# Substitutions in an antibody Fv modelled against a DUF3303 domain-containing protein

The starting design was an antibody Fv set against a largely helical face of the target, a DUF3303 domain-containing protein.

Starting design: VH: EVQLVQSGAEVKKPGSSVKVSCKASGGTSSSPADSWVRQAPGQGLEWMGGIFPSLDILNYAQKFQGRVTITADESTSTAYMELSSLRSEDTAVYYCARLPLKRDFGMIWGQGTLVTVSS VL: NFMLTQPHSVSESPGKTVTISCTRSSGDVGKYNYYWYQQRPGSAPTTVIYRSTNRPSGVPDRFSGSIDSSSNSASLTISGLKTEDEADYYCQSWDILTNLEVFGGGTKLTVL

Target: MTNRIKFIWDFHGPNGKPTAEHHIKHLGEFVEAKNLQNTILGVEQITPNHHIAFLVVDKELMDSLRAILKPNRGQYYEEE

Here is the predicted structure of the unmutated complex.
């Protein structure tokens, strides 16, 4: 099983949640159009004023997808 | 079922520009075409560029960098490809295409637009 | 970046089986997805295989796609050949490193 990377987009302020949800919709369209495998998409509340959108991808794709999608940050994804 | 309908054939002089339109209609998604491909007479398929405007993604094949402009209007479900500084070797059929958003369908192709560049 | 190399032409008799190769010049062929397009003269291409092994609705099950790691190739196999299968066939894969779509040079299939 290859390790995966979680790309993260940070959205602050009162519109953080709906903005993160909007970003996930478009990331989903990209994932389908490019046939990316082994992906996970989601929105997470960090605090009431901070939401994230995230996309989990295979580690081999990290550098290329980072250059294409330009997330704010990334981390190893914990499997399970 | 999504269909891609392109603008009609054009005859152009060297040094001019051409802008081909591609309107998407039908199906559950009206997203415009995301890719442009051309085919010179008797030749293979050649990818020109692609666009994902909602993610701010726009990429051109190096061969066309500086001469091609791809845009999309999501409100009309229409994509455009403009090729400038035309040469005789740009004579080709230009196709728009959309990558599948659903598993049961392959890439959807427009009918093609013949652009003839002659003096 | 990479190239996809196809034979220029292949031919086979009706009822027989043909395999068209699409050799990837760099990178492990098994780590990427491949599309196959059929183009009859005067027509736009149509997809016969997506995501390396899947058929869109309406494509006969005699069309199949596969990956051959030993030759670093994707392959399109057409069994039970019919005269209507005579066409040009292109493979394609996304180059994630450059964000470009790469096409093979195409293969002319003749059914004799």
């Amino acid at each position: 099983m290859t390790n995966r990377i979680k790309f993260i987009w940070d959205f602050h302020g009162p519109n953080g949640k709906p903005t993160a949800e909007h970003h996930i919709k478009h990331l989903g369209e990209f994932v389908e159009a490019k046939n990316l495998q082994n992906t996970i998409l989601g929105v997470e509340q960090i605090t009431p004023n901070h939401h994230i959108a995230f996309l989990v991808v295979d580690k081999e794709l990290m550098d290329s997808l980072r250059a294409i999608l330009k997330p704010n940050r990334g981390q190893y994804y914990e499997e399970e | 079922e999504v269909q891609l309908v392109q603008s009609g054939a054009e005859v152009k002089k060297p040094g001019s520009s051409v802008k081909v339109s591609c309107k998407a209609s039908g199906g559950t998604s009206s997203s415009p075409a995301d890719s442009w491909v051309r085919q010179a007479p008797g030749q293979g398929l050649e990818w020109m560029g692609g666009i994902f405007p909602s993610l701010d993604i726009l990429n051109y094949a190096q061969k066309f960098q500086g001469r091609v402009t791809i845009t999309a209007d999501e409100s009309t479900s229409t994509a455009y490809m403009e090729l400038s500084s035309l040469r005789s070797e740009d004579t080709a059929v230009y196709y728009c295409a959309r990558l599948p958003l659903k598993r049961d369908f392959g890439m959807i192709w427009g009918q093609g637009t013949l652009v003839t560049v002659s003096s | 970046n990479f190239m996809l190399t196809q034979p220029h032409s292949v031919s086979e008799s009706p009822g027989k089986t043909v395999t068209i190769s699409c050799t990837r010049s760099s990178g492990d062929v098994g780590k990427y997805n491949y599309y196959w397009y059929q183009q009859r003269p005067g027509s736009a291409p149509t997809t016969v295989i997506y995501r390396s092994t899947n058929r869109p609705s309406g494509v006969p099950d005699r069309f199949s796609g596969s990956i051959d790691s030993s030759s670093n190739s994707a392959s399109l196999t057409i069994s039970g050949l019919k005269t209507e299968d005579e066409a040009d066939y292109y493979c394609q894969s996304w180059d994630i490193l450059t964000n470009l779509e790469v096409f093979g040079g195409g293969t002319k299939l003749t059914v004799l």

With each chain numbered sequentially, heavy-chain F52, L55 and I57 and light-chain W94 surrounded target F30. Light-chain E101 formed a salt bridge with target K34, while other CDR-L3 residues reached target L61, L65 and I68. All structures and effects on binding were computed predictions, not measurements.

## 1. Heavy-chain I57E/L101D

In CDR-H2, I57 lay against target F30 and I68, while L101 in CDR-H3 grazed target E29, E32 and A33. Making both acidic was predicted to be strongly deleterious, and the variant could not be placed reliably. Charge beside a hydrophobic patch and repulsion from the glutamates were both plausible causes.

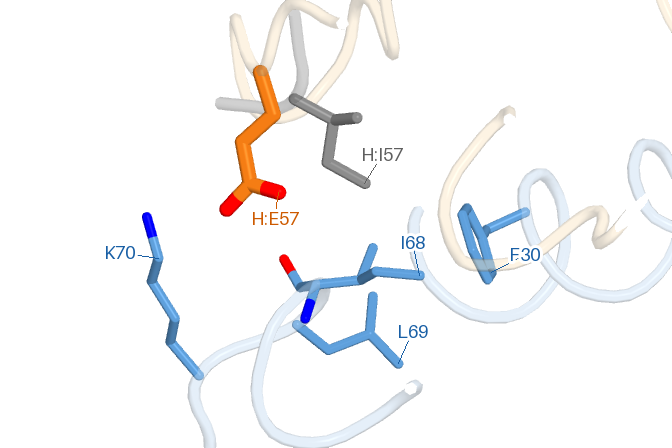
Heavy-chain I57E laid onto the earlier pose near target F30, I68, L69 and K70, with the old side chain gray, the new orange and target residues blue. In every panel, a dashed line is a polar contact in that particular model; the text follows the consensus of the predictions, so the two can differ.

## 2. Heavy-chain L99M

L99 in CDR-H3 rested on target A33 and K34. Predicted affinity decreased with methionine, and the binding geometry became uncertain. Branched leucine may have fitted this spot better than a longer, more flexible side chain.

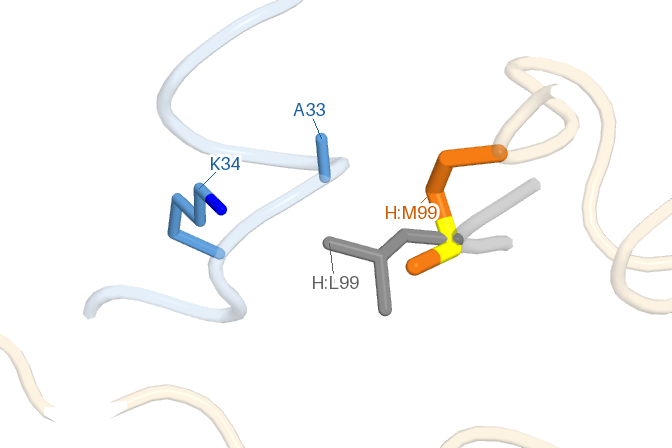
Heavy-chain L99M beside target A33 and K34.

## 3. Heavy-chain P100E and light-chain R51Q

Heavy-chain P100 made marginal contact with target E32 and A33, and light-chain R51 leaned on target N35. The pair was computed to be highly unfavorable, leaving no dependable model of the complex. Replacing a rigid proline may have loosened CDR-H3, and both substitutions made the binder more negative near an acidic stretch of the target.

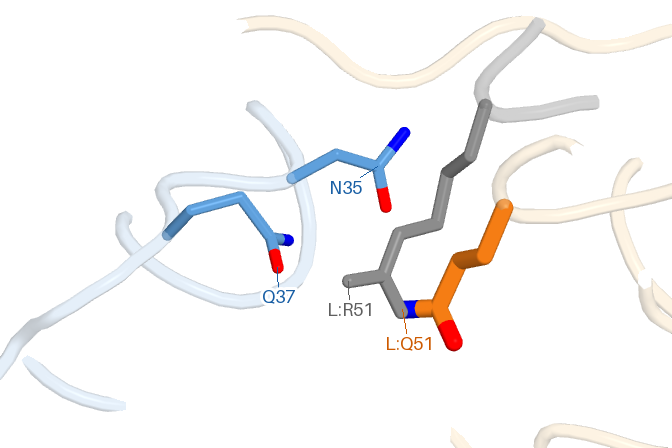
Light-chain R51Q with target N35 and Q37.

## 4. Light-chain R51E/I96L

This step reversed the charge of R51, next to target N35, and reshaped I96, which contacted target L61 and L65. The combination was predicted to be deleterious, so the starting design remained the current lead. No trustworthy pose emerged, and the effects of charge and shape could not be separated.

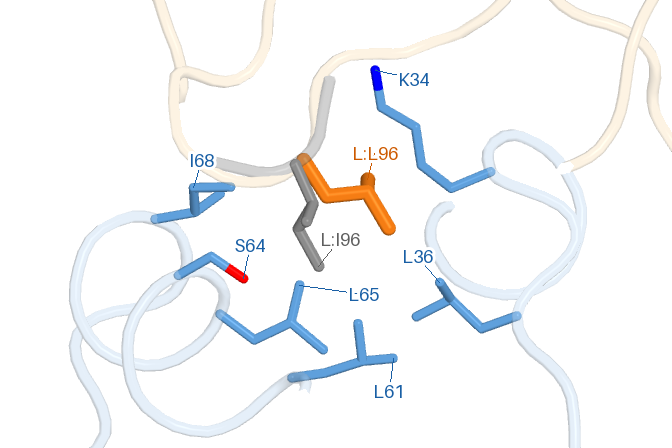
Light-chain I96L among target K34, L36, L61, S64, L65 and I68.

## 5. Heavy-chain S54G

S54 in CDR-H2 sat against target H26 and hydrogen-bonded to it. Predicted affinity increased with glycine, and the variant became the current lead. G54 only brushed target H23 and H26, while heavy-chain F52 gained contact with target K34. Glycine's backbone freedom may have let the loop settle in a way that outweighed the lost hydrogen bond.

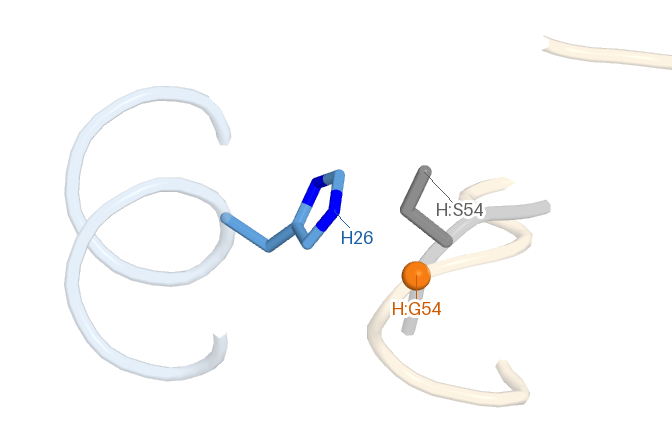
Heavy-chain S54G next to target H26.

## 6. Heavy-chain A33M and light-chain L97N

Heavy-chain A33 in CDR-H1 had no consistent target contact, and light-chain L97 in CDR-L3 just reached target S64. Together the substitutions were computed to be favorable, and both were carried forward.

M33 nestled against target F30 and A33, and N97 hydrogen-bonded to target S64. Heavy-chain F52 shifted from target A33 and K34 to H26, heavy-chain L99 left target K34, and light-chain W94 gained target I68. Methionine probably filled nonpolar space while asparagine gave the serine a polar partner, although neither was tested alone.

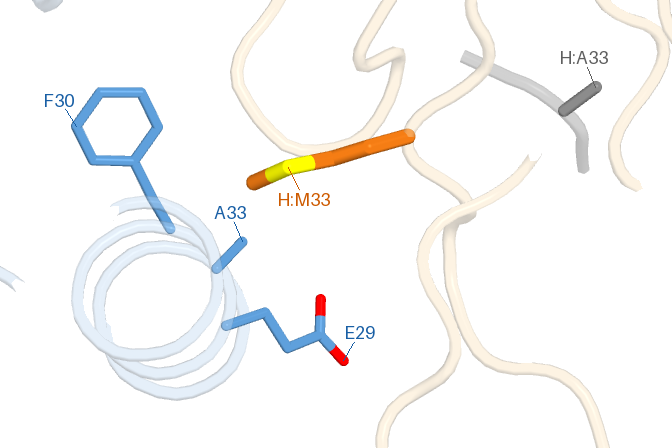
Heavy-chain A33M near target E29, F30 and A33, with the old binder laid onto the new pose.

## 7. Light-chain W94Y

W94 in CDR-L3 spanned target F30, K34 and I68. Tyrosine was predicted to be deleterious. It retained only K34, and light-chain I96 exchanged target S64 for L36. The smaller ring apparently could not bridge the helices as the indole had.

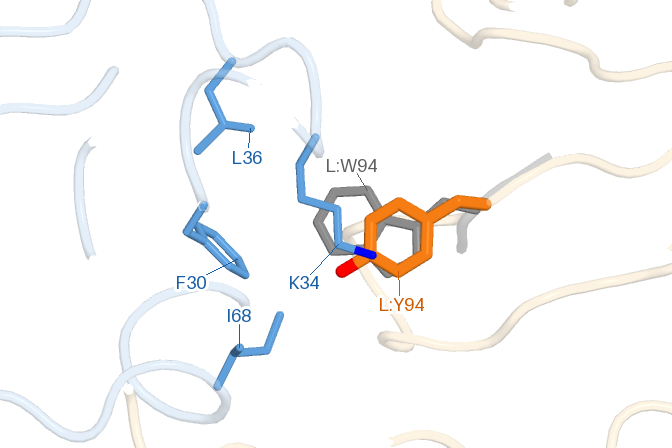
Light-chain W94Y with target F30, K34, L36 and I68.

## 8. Light-chain W94M

The same tryptophan, in contact with target F30, K34 and I68, was changed to methionine. Predicted affinity decreased sharply, and the Fv's placement was uncertain. Hydrophobicity alone seemed insufficient where a broad, rigid ring had been.

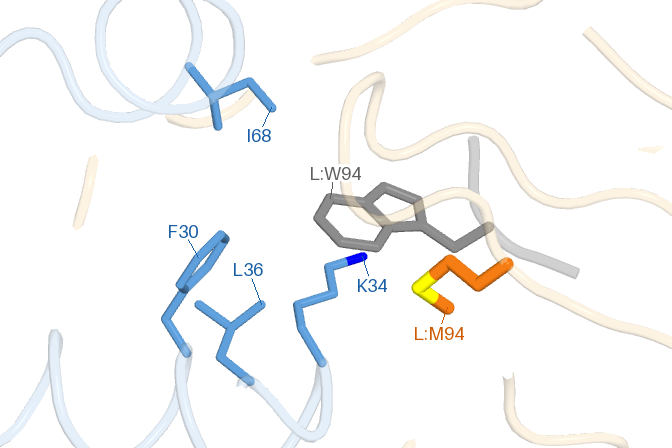
Light-chain W94M with target F30, K34, L36 and I68.

## 9. Light-chain N33Y/W94Y

Tyrosines replaced N33, which met target N35 from CDR-L1, and W94, which met target F30, K34 and I68. The result was computed to be unfavorable. Y33 stayed against N35, but Y94 again held only K34, and light-chain N97 lost its hydrogen bond to target S64. The added aromatic ring did not appear to compensate for the missing tryptophan.

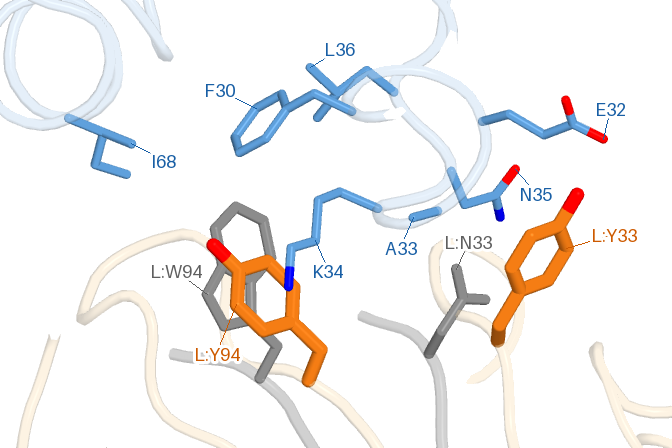
Light-chain N33Y/W94Y near target F30, K34, N35, L36 and I68.

## 10. Heavy-chain F105M and light-chain Y32A

Neither F105 in CDR-H3 nor Y32 in CDR-L1 touched the target consistently. Replacing both was predicted to be beneficial, and this variant became the current lead. The new residues also lacked stable target contacts, so direct interactions did not explain the gain. Removing bulky rings may have helped neighboring loops settle.

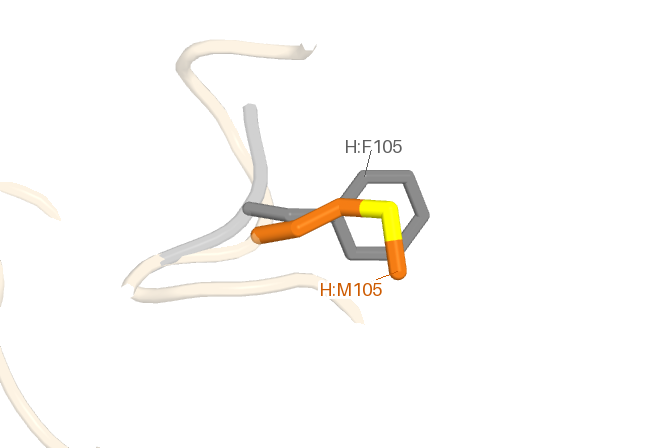
Heavy-chain F105M, with no target residue close enough to be drawn.

## 11. Light-chain N33P/W94Y

In the current lead, N33 hydrogen-bonded to target N35, and W94 still covered target F30, K34 and I68. A large decrease in predicted affinity followed their replacement.

P33 touched target K34 and N35 without the hydrogen bond, Y94 kept only K34, and the bond from light-chain N97 to target S64 disappeared. New salt bridges, from light-chain K31 to target E60 and light-chain R51 to target E32, did not offset these losses. Proline, which cannot donate hydrogen bonds, may have added to the cost of W94Y.

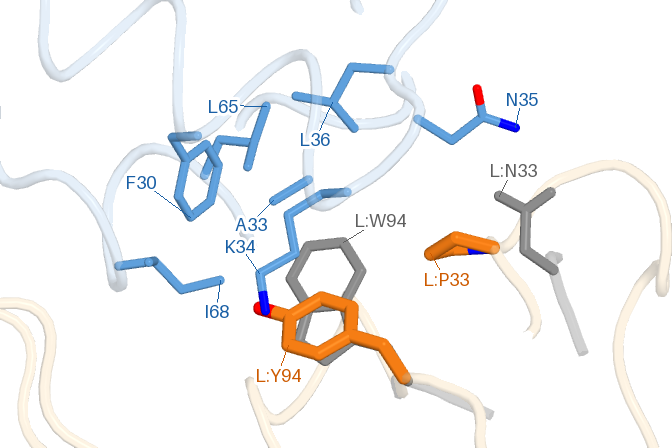
Light-chain N33P/W94Y near target F30, K34, N35, L65 and I68.

## 12. Heavy-chain R103E

R103 in CDR-H3 lay alongside target E32. The charge reversal was predicted to be roughly neutral and was not kept. It placed E103 near the like charge of E32, while light-chain K31 gained a salt bridge to target E60. These effects may have cancelled, or solvent may have screened the repulsion.

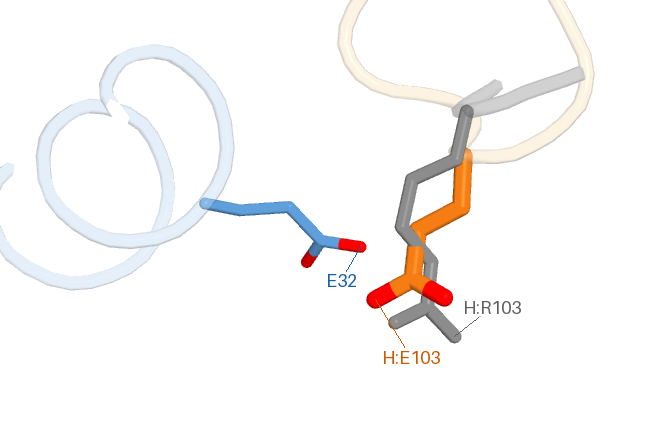
Heavy-chain R103E beside target E32.

## 13. Heavy-chain F52L

F52 pressed against target H26 and F30. Leucine here was computed to be strongly unfavorable. It kept F30 but lost H26, suggesting that a larger, flat side chain was needed to engage both target rings.

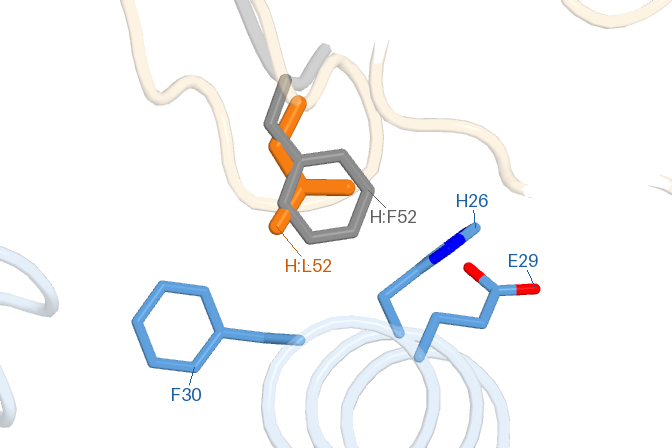
Heavy-chain F52L with target H26, E29 and F30.

## 14. Light-chain K31S/W94Y

K31 in CDR-L1 had no persistent target partner, whereas W94 engaged target F30, K34 and I68. This pairing was predicted to be markedly deleterious. S31 skimmed target N35, Y94 again retained only K34, and the salt bridge from light-chain E101 to K34 was lost. That loss may have deepened the penalty, but the current lead had changed since W94Y was tested alone, leaving the contribution of K31S uncertain.

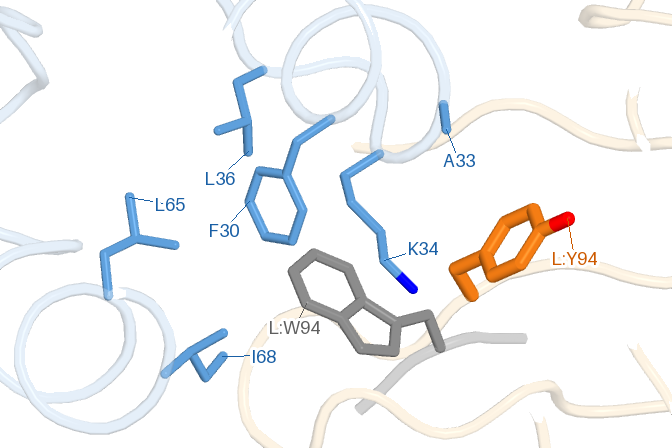
Light-chain W94Y among target F30, A33, K34, L36, L65 and I68.

## 15. Heavy-chain F52Y/L55I

F52 contacted target H26 and F30, and L55 lay across target H23, H26, L27 and F30. With both replaced, predicted affinity decreased. I55 kept the same partners, while Y52 rested on target E29 and F30 and hydrogen-bonded to H26 and E29. The new bonds may not have repaid the cost of desolvating a hydroxyl, or isoleucine's branching may have fitted less well.

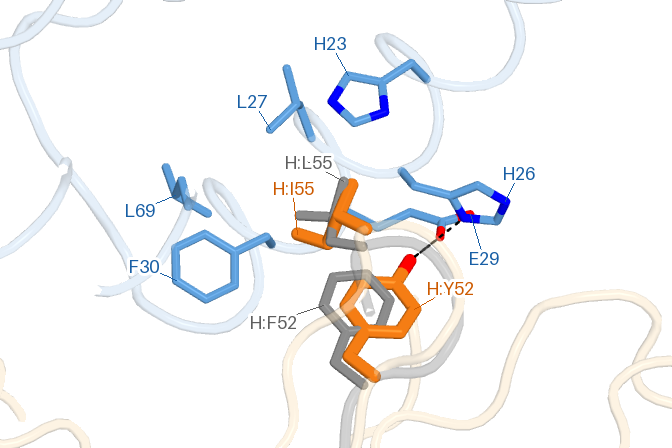
Heavy-chain F52Y/L55I near target H23, H26, L27, E29, F30 and L69.

## The final design and what the predictions favored

The best design came from step 10 and carried heavy-chain A33M/S54G/F105M and light-chain Y32A/L97N. Its interface was modelled with confidence, and its predicted binding was far better than that of the start.

Final design: VH: EVQLVQSGAEVKKPGSSVKVSCKASGGTSSSPMDSWVRQAPGQGLEWMGGIFPGLDILNYAQKFQGRVTITADESTSTAYMELSSLRSEDTAVYYCARLPLKRDMGMIWGQGTLVTVSS VL: NFMLTQPHSVSESPGKTVTISCTRSSGDVGKANYYWYQQRPGSAPTTVIYRSTNRPSGVPDRFSGSIDSSSNSASLTISGLKTEDEADYYCQSWDINTNLEVFGGGTKLTVL

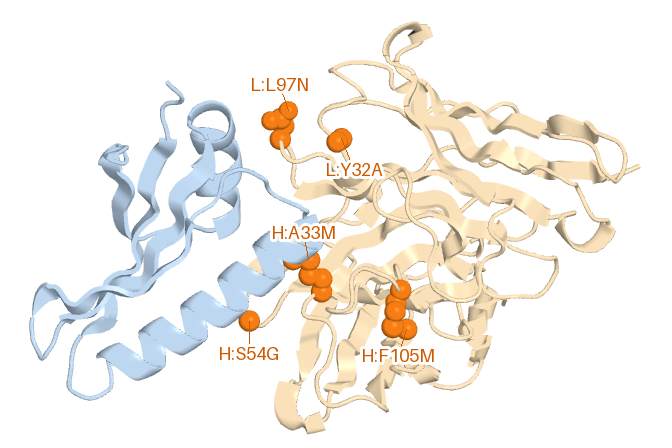
The whole final complex, with the target pale blue, the binder pale orange and side chains that differ from the start as orange spheres.

The predictions favored a hydrophobic enclosure around target F30, built from heavy-chain M33, F52, L55 and I57 and light-chain W94. Single substitutions gave the clearest preferences: tryptophan at light-chain 94 to bridge the helices, phenylalanine at heavy-chain 52 to reach target H26, leucine at heavy-chain 99 against target A33, and glycine at heavy-chain 54.

Around this core, the favored design paired light-chain E101 with target K34, light-chain N33 with target N35, and light-chain N97 with target S64. Smaller, nonaromatic residues at heavy-chain 105 and light-chain 32 were favored as a pair.

The predictions disfavored shrinking the central aromatics, as well as the combinations that put acidic residues at heavy-chain 57, 100 or 101 or light-chain 51. Preserving the close nonpolar fit generally appeared to matter more than adding hydrogen bonds or salt bridges.